The target is the anti-sigma factor antagonist from Spartinivicinus.

Target sequence: MGQVFRVSEKHSFYLVKLHFDLDYKTSSPLMLRLNRLLADLNKDLVIDLSTVSYIDSAGLRVLLCLCKLVRGQGRQAFLMGLNSQPYGLIKLTKMAQHFHLIESVEQYYDICSALR

Starting minibinder sequence: SVPELIAAGLELMKYNIDDKLLDLIMALMELMMSGLSKLAAKIYNAVLDKLEKKGAKDSDYIAKKGEEAIEAMKNGDTEKVNKIADELIEFAD

In silico complex, binder last:
Amino acid sequence: MGQVFRVSEKHSFYLVKLHFDLDYKTSSPLMLRLNRLLADLNKDLVIDLSTVSYIDSAGLRVLLCLCKLVRGQGRQAFLMGLNSQPYGLIKLTKMAQHFHLIESVEQYYDICSALR
Amino acid sequence: SVPELIAAGLELMKYNIDDKLLDLIMALMELMMSGLSKLAAKIYNAVLDKLEKKGAKDSDYIAKKGEEAIEAMKNGDTEKVNKIADELIEFAD
Repeated sequence: MGQVFRVSEKHSFYLVKLHFDLDYKTSSPLMLRLNRLLADLNKDLVIDLSTVSYIDSAGLRVLLCLCKLVRGQGRQAFLMGLNSQPYGLIKLTKMAQHFHLIESVEQYYDICSALR
Repeated sequence: SVPELIAAGLELMKYNIDDKLLDLIMALMELMMSGLSKLAAKIYNAVLDKLEKKGAKDSDYIAKKGEEAIEAMKNGDTEKVNKIADELIEFAD
């Protein structure tokens, strides 16, 4: 099974860019791969969703699980570049306040400065 | 700038909620999104509100009530669903 996403290591965070819908079909393989990759990360996580047009409840569950995993390691997870359907689902389900939502890496740095 | 993004605290993710509780939350969410019953949204909102306010301390009780509400909805027992919603809303520390 080949890579379905790209991971880039930056100075203070890992950037995970997803290129596919987050739904019932894609969620379990993705979570399994990311769970292994993120087990011992020592940086924040930024999930770039700018090329993801659609999520369903299974996709939302993956995003919640990733945030939980990263916070359990003492780090923070951020969702970047939400398109209208994914953002609409997150608002409809009242989950927006449970994520760090950003539009750009610049906002990640602004938030990190404010938290310190 | 991004004041609302900076203020995003994740109260639900502060608690180490187990997979069963997450499954319950997702099942209620799916029922709410189906649009078949306004009662599903009432239960979903009550469960989320109480988990945010009570945390892991009372998660077994909240999970039990959520599961009972799902079963009642499957049985068409709207009176029981409303009673469970009221019990969750009135649940004190």

Every structure and every effect on binding described here is computed, and none is measured.

Due to L22F/Y44N, the predicted interaction is severely undermined. In the starting design, which serves as the baseline, binder L22 rests against target R61 and L64, while binder Y44 lies on target T93 and M95 and hydrogen-bonds to the T93 backbone. The variant cannot be placed reliably on the target, and either change could be responsible.

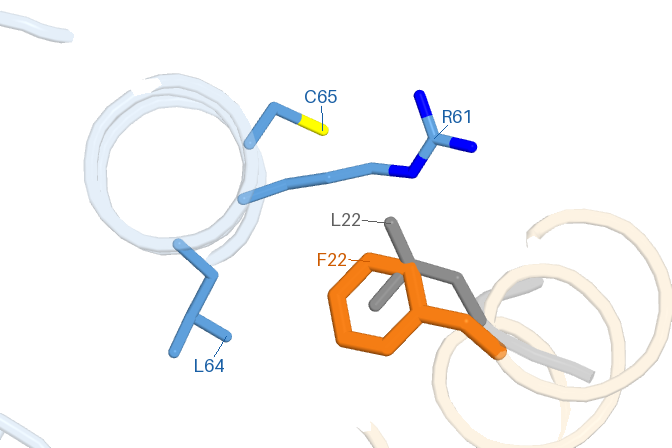
L22F near target R61, L64 and C65, overlaid on the earlier pose, with the old side chain gray, the new one orange and target residues blue. Each close-up shows one of several predicted models, with close polar atoms joined by dashes; the text follows the consensus of the predictions, so the two can differ.

Introduced into this binder, I6G/E52N is predicted to be roughly neutral for binding. The binder gives up the packing of I6 on target I111 and the hydrogen bond from E52 to target H98, leaving only glancing contacts. Neither interaction seems essential here, and the baseline stays.

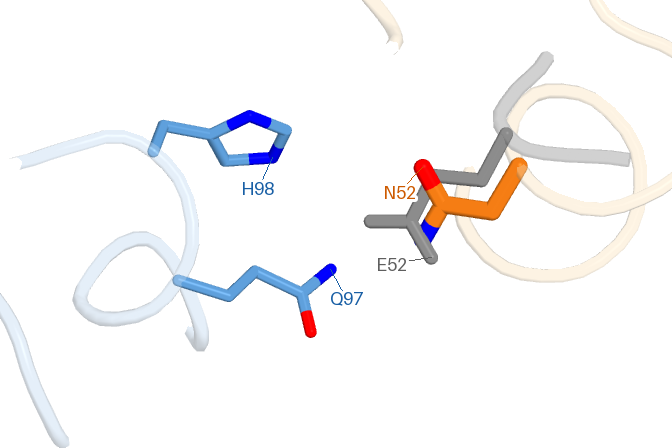
E52N beside target Q97 and H98.

The L12H variant is a stronger predicted binder than the baseline, and replaces it. Binder L12, in the loop after the first helix, leans on target H98, whereas the histidine only grazes target Q97. The binder shifts, its I17 takes up contact with H98, and its E52 lets go of that residue. The benefit may come from this repositioning, since the histidine itself contacts so little.

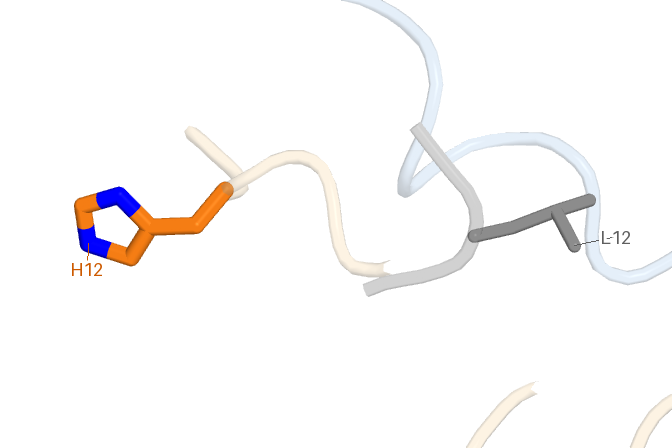
L12H, with the old binder overlaid on the new pose and no target residue near enough to draw.

The L10W/N45T variant should bind the target far less tightly than the baseline. Binder L10 sits against target I111, and binder N45 hydrogen-bonds to target K94. Tryptophan may be too bulky, or threonine too short to keep the bond, but the variant has no dependable bound structure to distinguish these explanations.

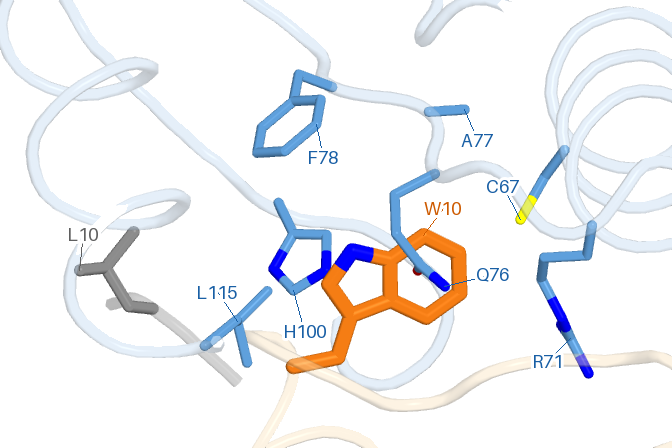
L10W overlaid on the earlier pose, near target R71, F78, H100 and L115.

Due to L22F alone, the modelled interaction is badly undermined, and no trustworthy binding arrangement remains. The space that binder L22 fills against target R61 and L64 probably suits a leucine but not a larger, rigid ring. This change could by itself account for the L22F/Y44N result.

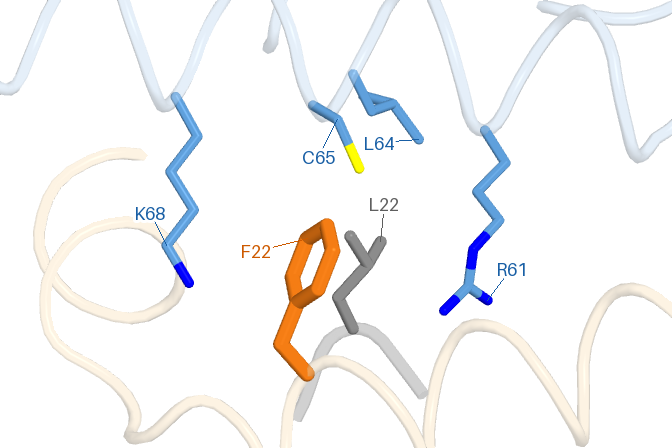
L22F beside target R61, L64, C65 and K68.

Introduced into this binder, E30D/L48F is a major predicted setback for binding. Binder E30 hydrogen-bonds to target S57, and binder L48 nestles against target M95. Aspartate shortens the reach of the acid and phenylalanine adds bulk. Either might explain why the variant finds no convincing position on the target.

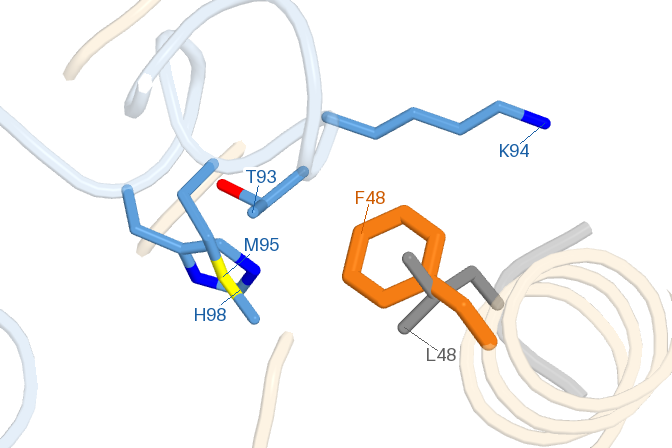
L48F beside target T93, K94, M95 and H98.

The E11H/Y44E variant is a much weaker predicted binder than the baseline, and its placement is uncertain. Binder E11 only skims target Q97, F99 and H100, whereas binder Y44 both covers target T93 and bonds to its backbone. Losing the tyrosine is the likelier cause, although its replacement is not tested alone.

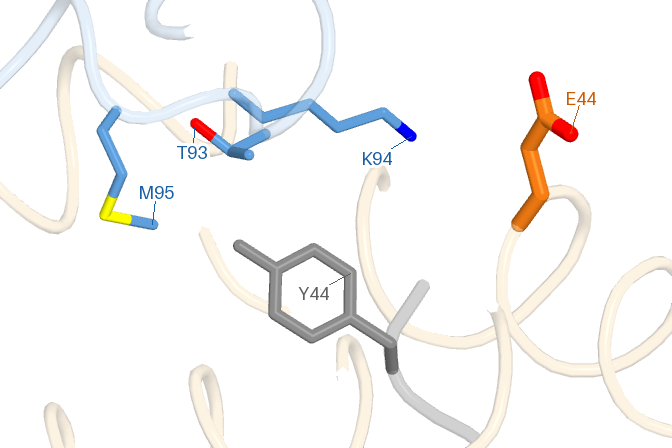
Y44E overlaid on the earlier pose, near target T93, K94 and M95.

The E4S/Y15R variant should bind much less tightly than the baseline, and it yields no reliable complex. Binder E4 has no lasting contact with the target, but binder Y15 lies against target H98 and hydrogen-bonds to it. Suspicion therefore falls on exchanging that ring for a flexible, charged chain.

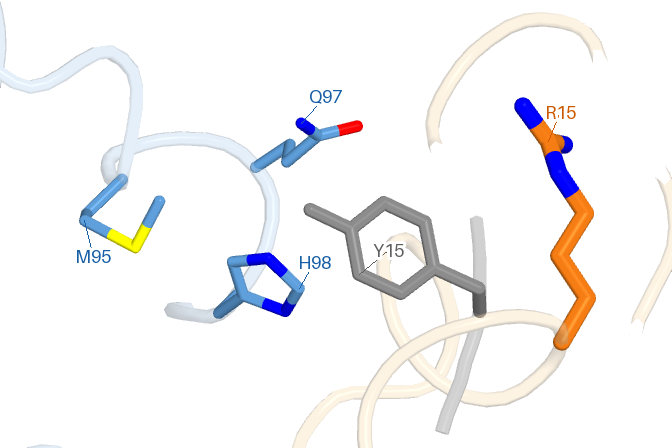
Y15R overlaid on the earlier pose, near target M95, Q97 and H98.

Due to E11F, the computed interaction is undermined. The light contacts of binder E11 with target Q97, F99 and H100 disappear, and the phenylalanine finds no steady partner. Binder I17 also leaves target H98, suggesting that the change unsettles the loop without burying any new hydrophobic surface.

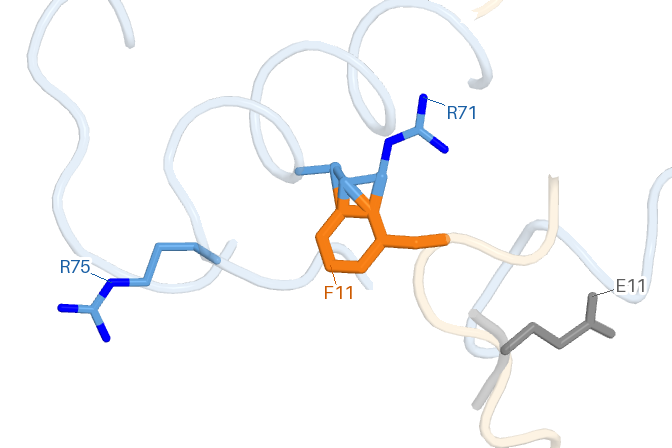
E11F near target R71 and R75, with the old binder overlaid on the new pose.

Introduced into this binder, L10I is expected to leave binding about the same. Binder L10 contacts target I111, while the isoleucine merely brushes target H100, and binder L5 loses touch with target Y87. These contacts of the first helix appear dispensable at this stage, and the baseline is kept.

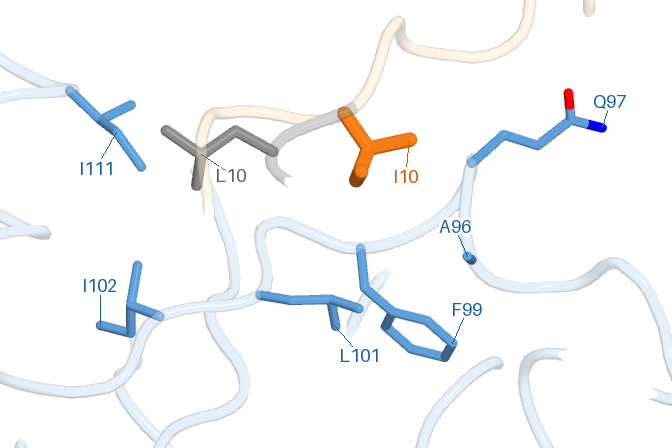
L10I with target F99, L101, I102 and I111 among its surroundings.

The Y15K/I17P variant is a far weaker predicted binder than the baseline, with no credible docking position. Binder Y15 and I17 both press on target H98, so two of its partners change at once. Lysine lacks the aromatic face, and proline restricts the loop backbone; their effects cannot be separated.

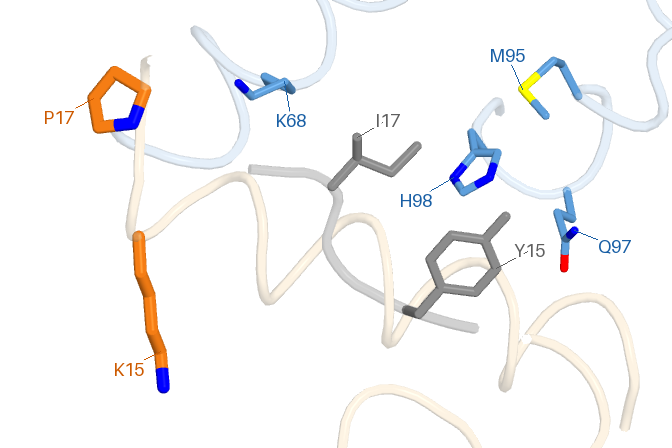
Y15K/I17P overlaid on the earlier pose, near target K68, M95, Q97 and H98.

The M13R/N16D variant should bind far more tightly than the baseline, and becomes the new one. Binder R13 keeps the methionine's contacts with target R71 and H98 and adds target Q97, where binder K14 gains a backbone hydrogen bond and binder Y15 gains packing. Binder I6 also settles onto target I111. Yet R13 puts a positive charge near R71, and binder D16 loses the asparagine's hydrogen bond to that residue. A better seated loop may outweigh these costs, but neither change can be credited alone.

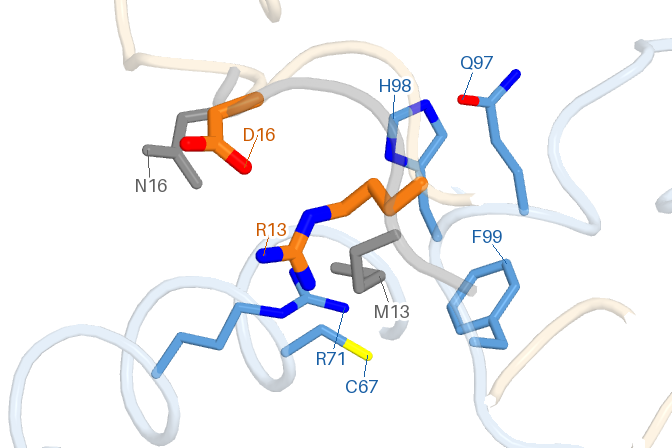
M13R/N16D beside target C67, R71, Q97, H98 and F99.

Due to L5F/L10Q, the predicted interaction is essentially undisturbed. Binder L5 has no steady partner, whereas F5 reaches target Y87 and L101. Binder position 10 trades target I111 and L115 for H100. The gains and losses may cancel, and the changes are not carried forward.

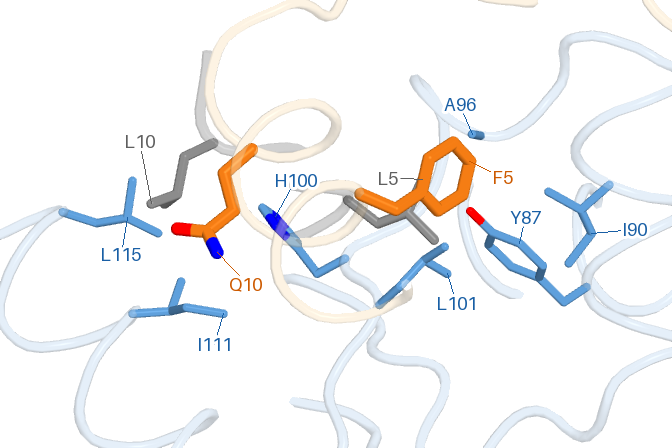
L5F/L10Q near target Y87, H100, L101, I111 and L115.

Introduced into this binder, L10E/K14E is a predicted setback for binding. Binder L10 loses its hydrophobic contact with target I111 and L115, and binder position 14 loses its backbone bond to target Q97. The binder shifts, drawing its I6 off target I111 and its R13 off target R71. Since isoleucine and glutamine are tolerated at position 10, the added negative charge at one or both sites is a plausible cause.

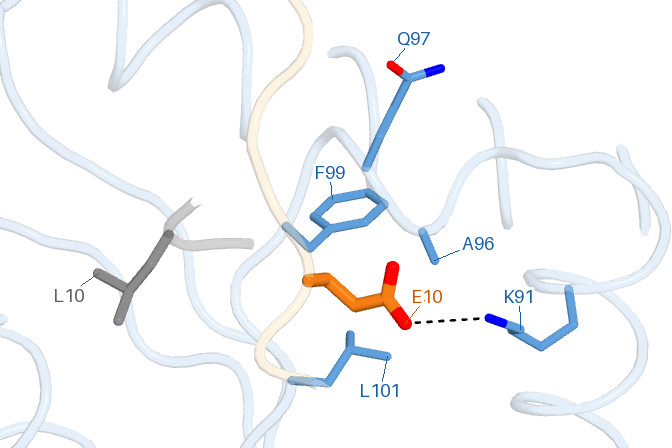
L10E near target K91, Q97, F99 and L101, with the old binder overlaid on the new pose.

The Y15Q variant is a much weaker predicted binder than the baseline. Glutamine makes a backbone hydrogen bond with target H98 but lacks the tyrosine's packing on target Q97 and H98. Binder R13 comes away from target R71 and H98, and new contacts from binder K14 and D16 do not compensate. The ring probably anchors the loop, which also fits the variants containing Y15R and Y15K.

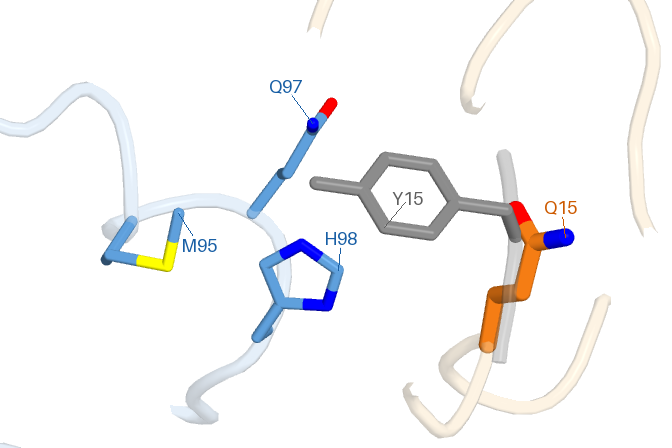
Y15Q beside target M95, Q97 and H98.

The G9Y/L48I variant should bind more tightly than the baseline, and takes its place. Binder G9 scarcely meets target H100, while the tyrosine spreads across target F78, H100, I111 and L115. Binder L5 gains target Q107 and I111, although binder L10 gives up L115. Binder I48 keeps the leucine's contact with target K94 but loses M95. Filling the largely hydrophobic space beside the glycine is the likely benefit, though the two changes are only tested together.

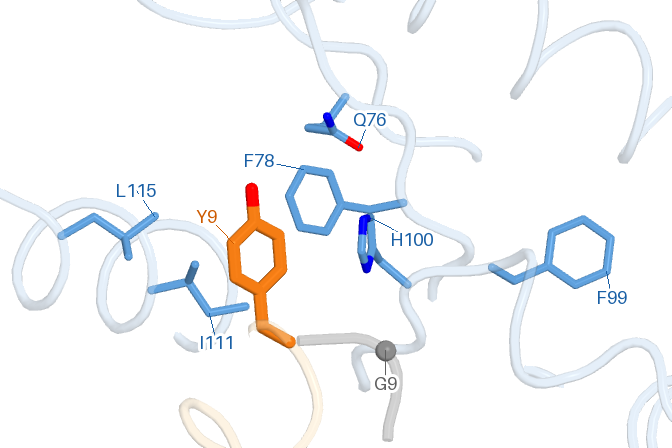
G9Y among target Q76, F78, F99, H100, I111 and L115.

The best design overall carries G9Y/L12H/M13R/N16D/L48I. It has a confidently modelled interface and is predicted to bind far better than the starting design.

Final sequence: SVPELIAAYLEHRKYDIDDKLLDLIMALMELMMSGLSKLAAKIYNAVIDKLEKKGAKDSDYIAKKGEEAIEAMKNGDTEKVNKIADELIEFAD

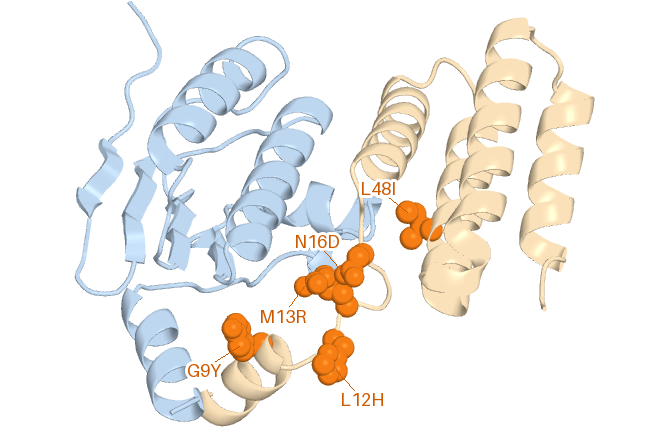
The final complex, with the target pale blue, the binder pale orange and the side chains that differ from the start as orange spheres.

For this target, the predictions favor a binder loop seated on target Q97 and H98. The clearest requirement there is the aromatic Y15, supported by binder H12 and the R13/D16 pair. In the first helix, they favor an aromatic residue at position 9 facing target F78, H100, I111 and L115, at least alongside I48. In the second, they favor leucine at position 22 against target R61 and L64.

The favored design also keeps binder Y44 on target T93, and binder M26, M29 and M33 along target S57, L60, L89 and L92. Its binder D19, D23 and D49 form salt bridges with target K68, R61 and K94, respectively. None of these is tested individually, and binder positions 5, 6 and 52 appear comparatively forgiving.

The predictions argue against phenylalanine at binder position 11 or 22, against losing the ring at 15, and against acids at both 10 and 14. Less certainly, because the evidence comes from paired changes, they discourage replacing binder Y44 or adding a bulky ring at position 10 or 48.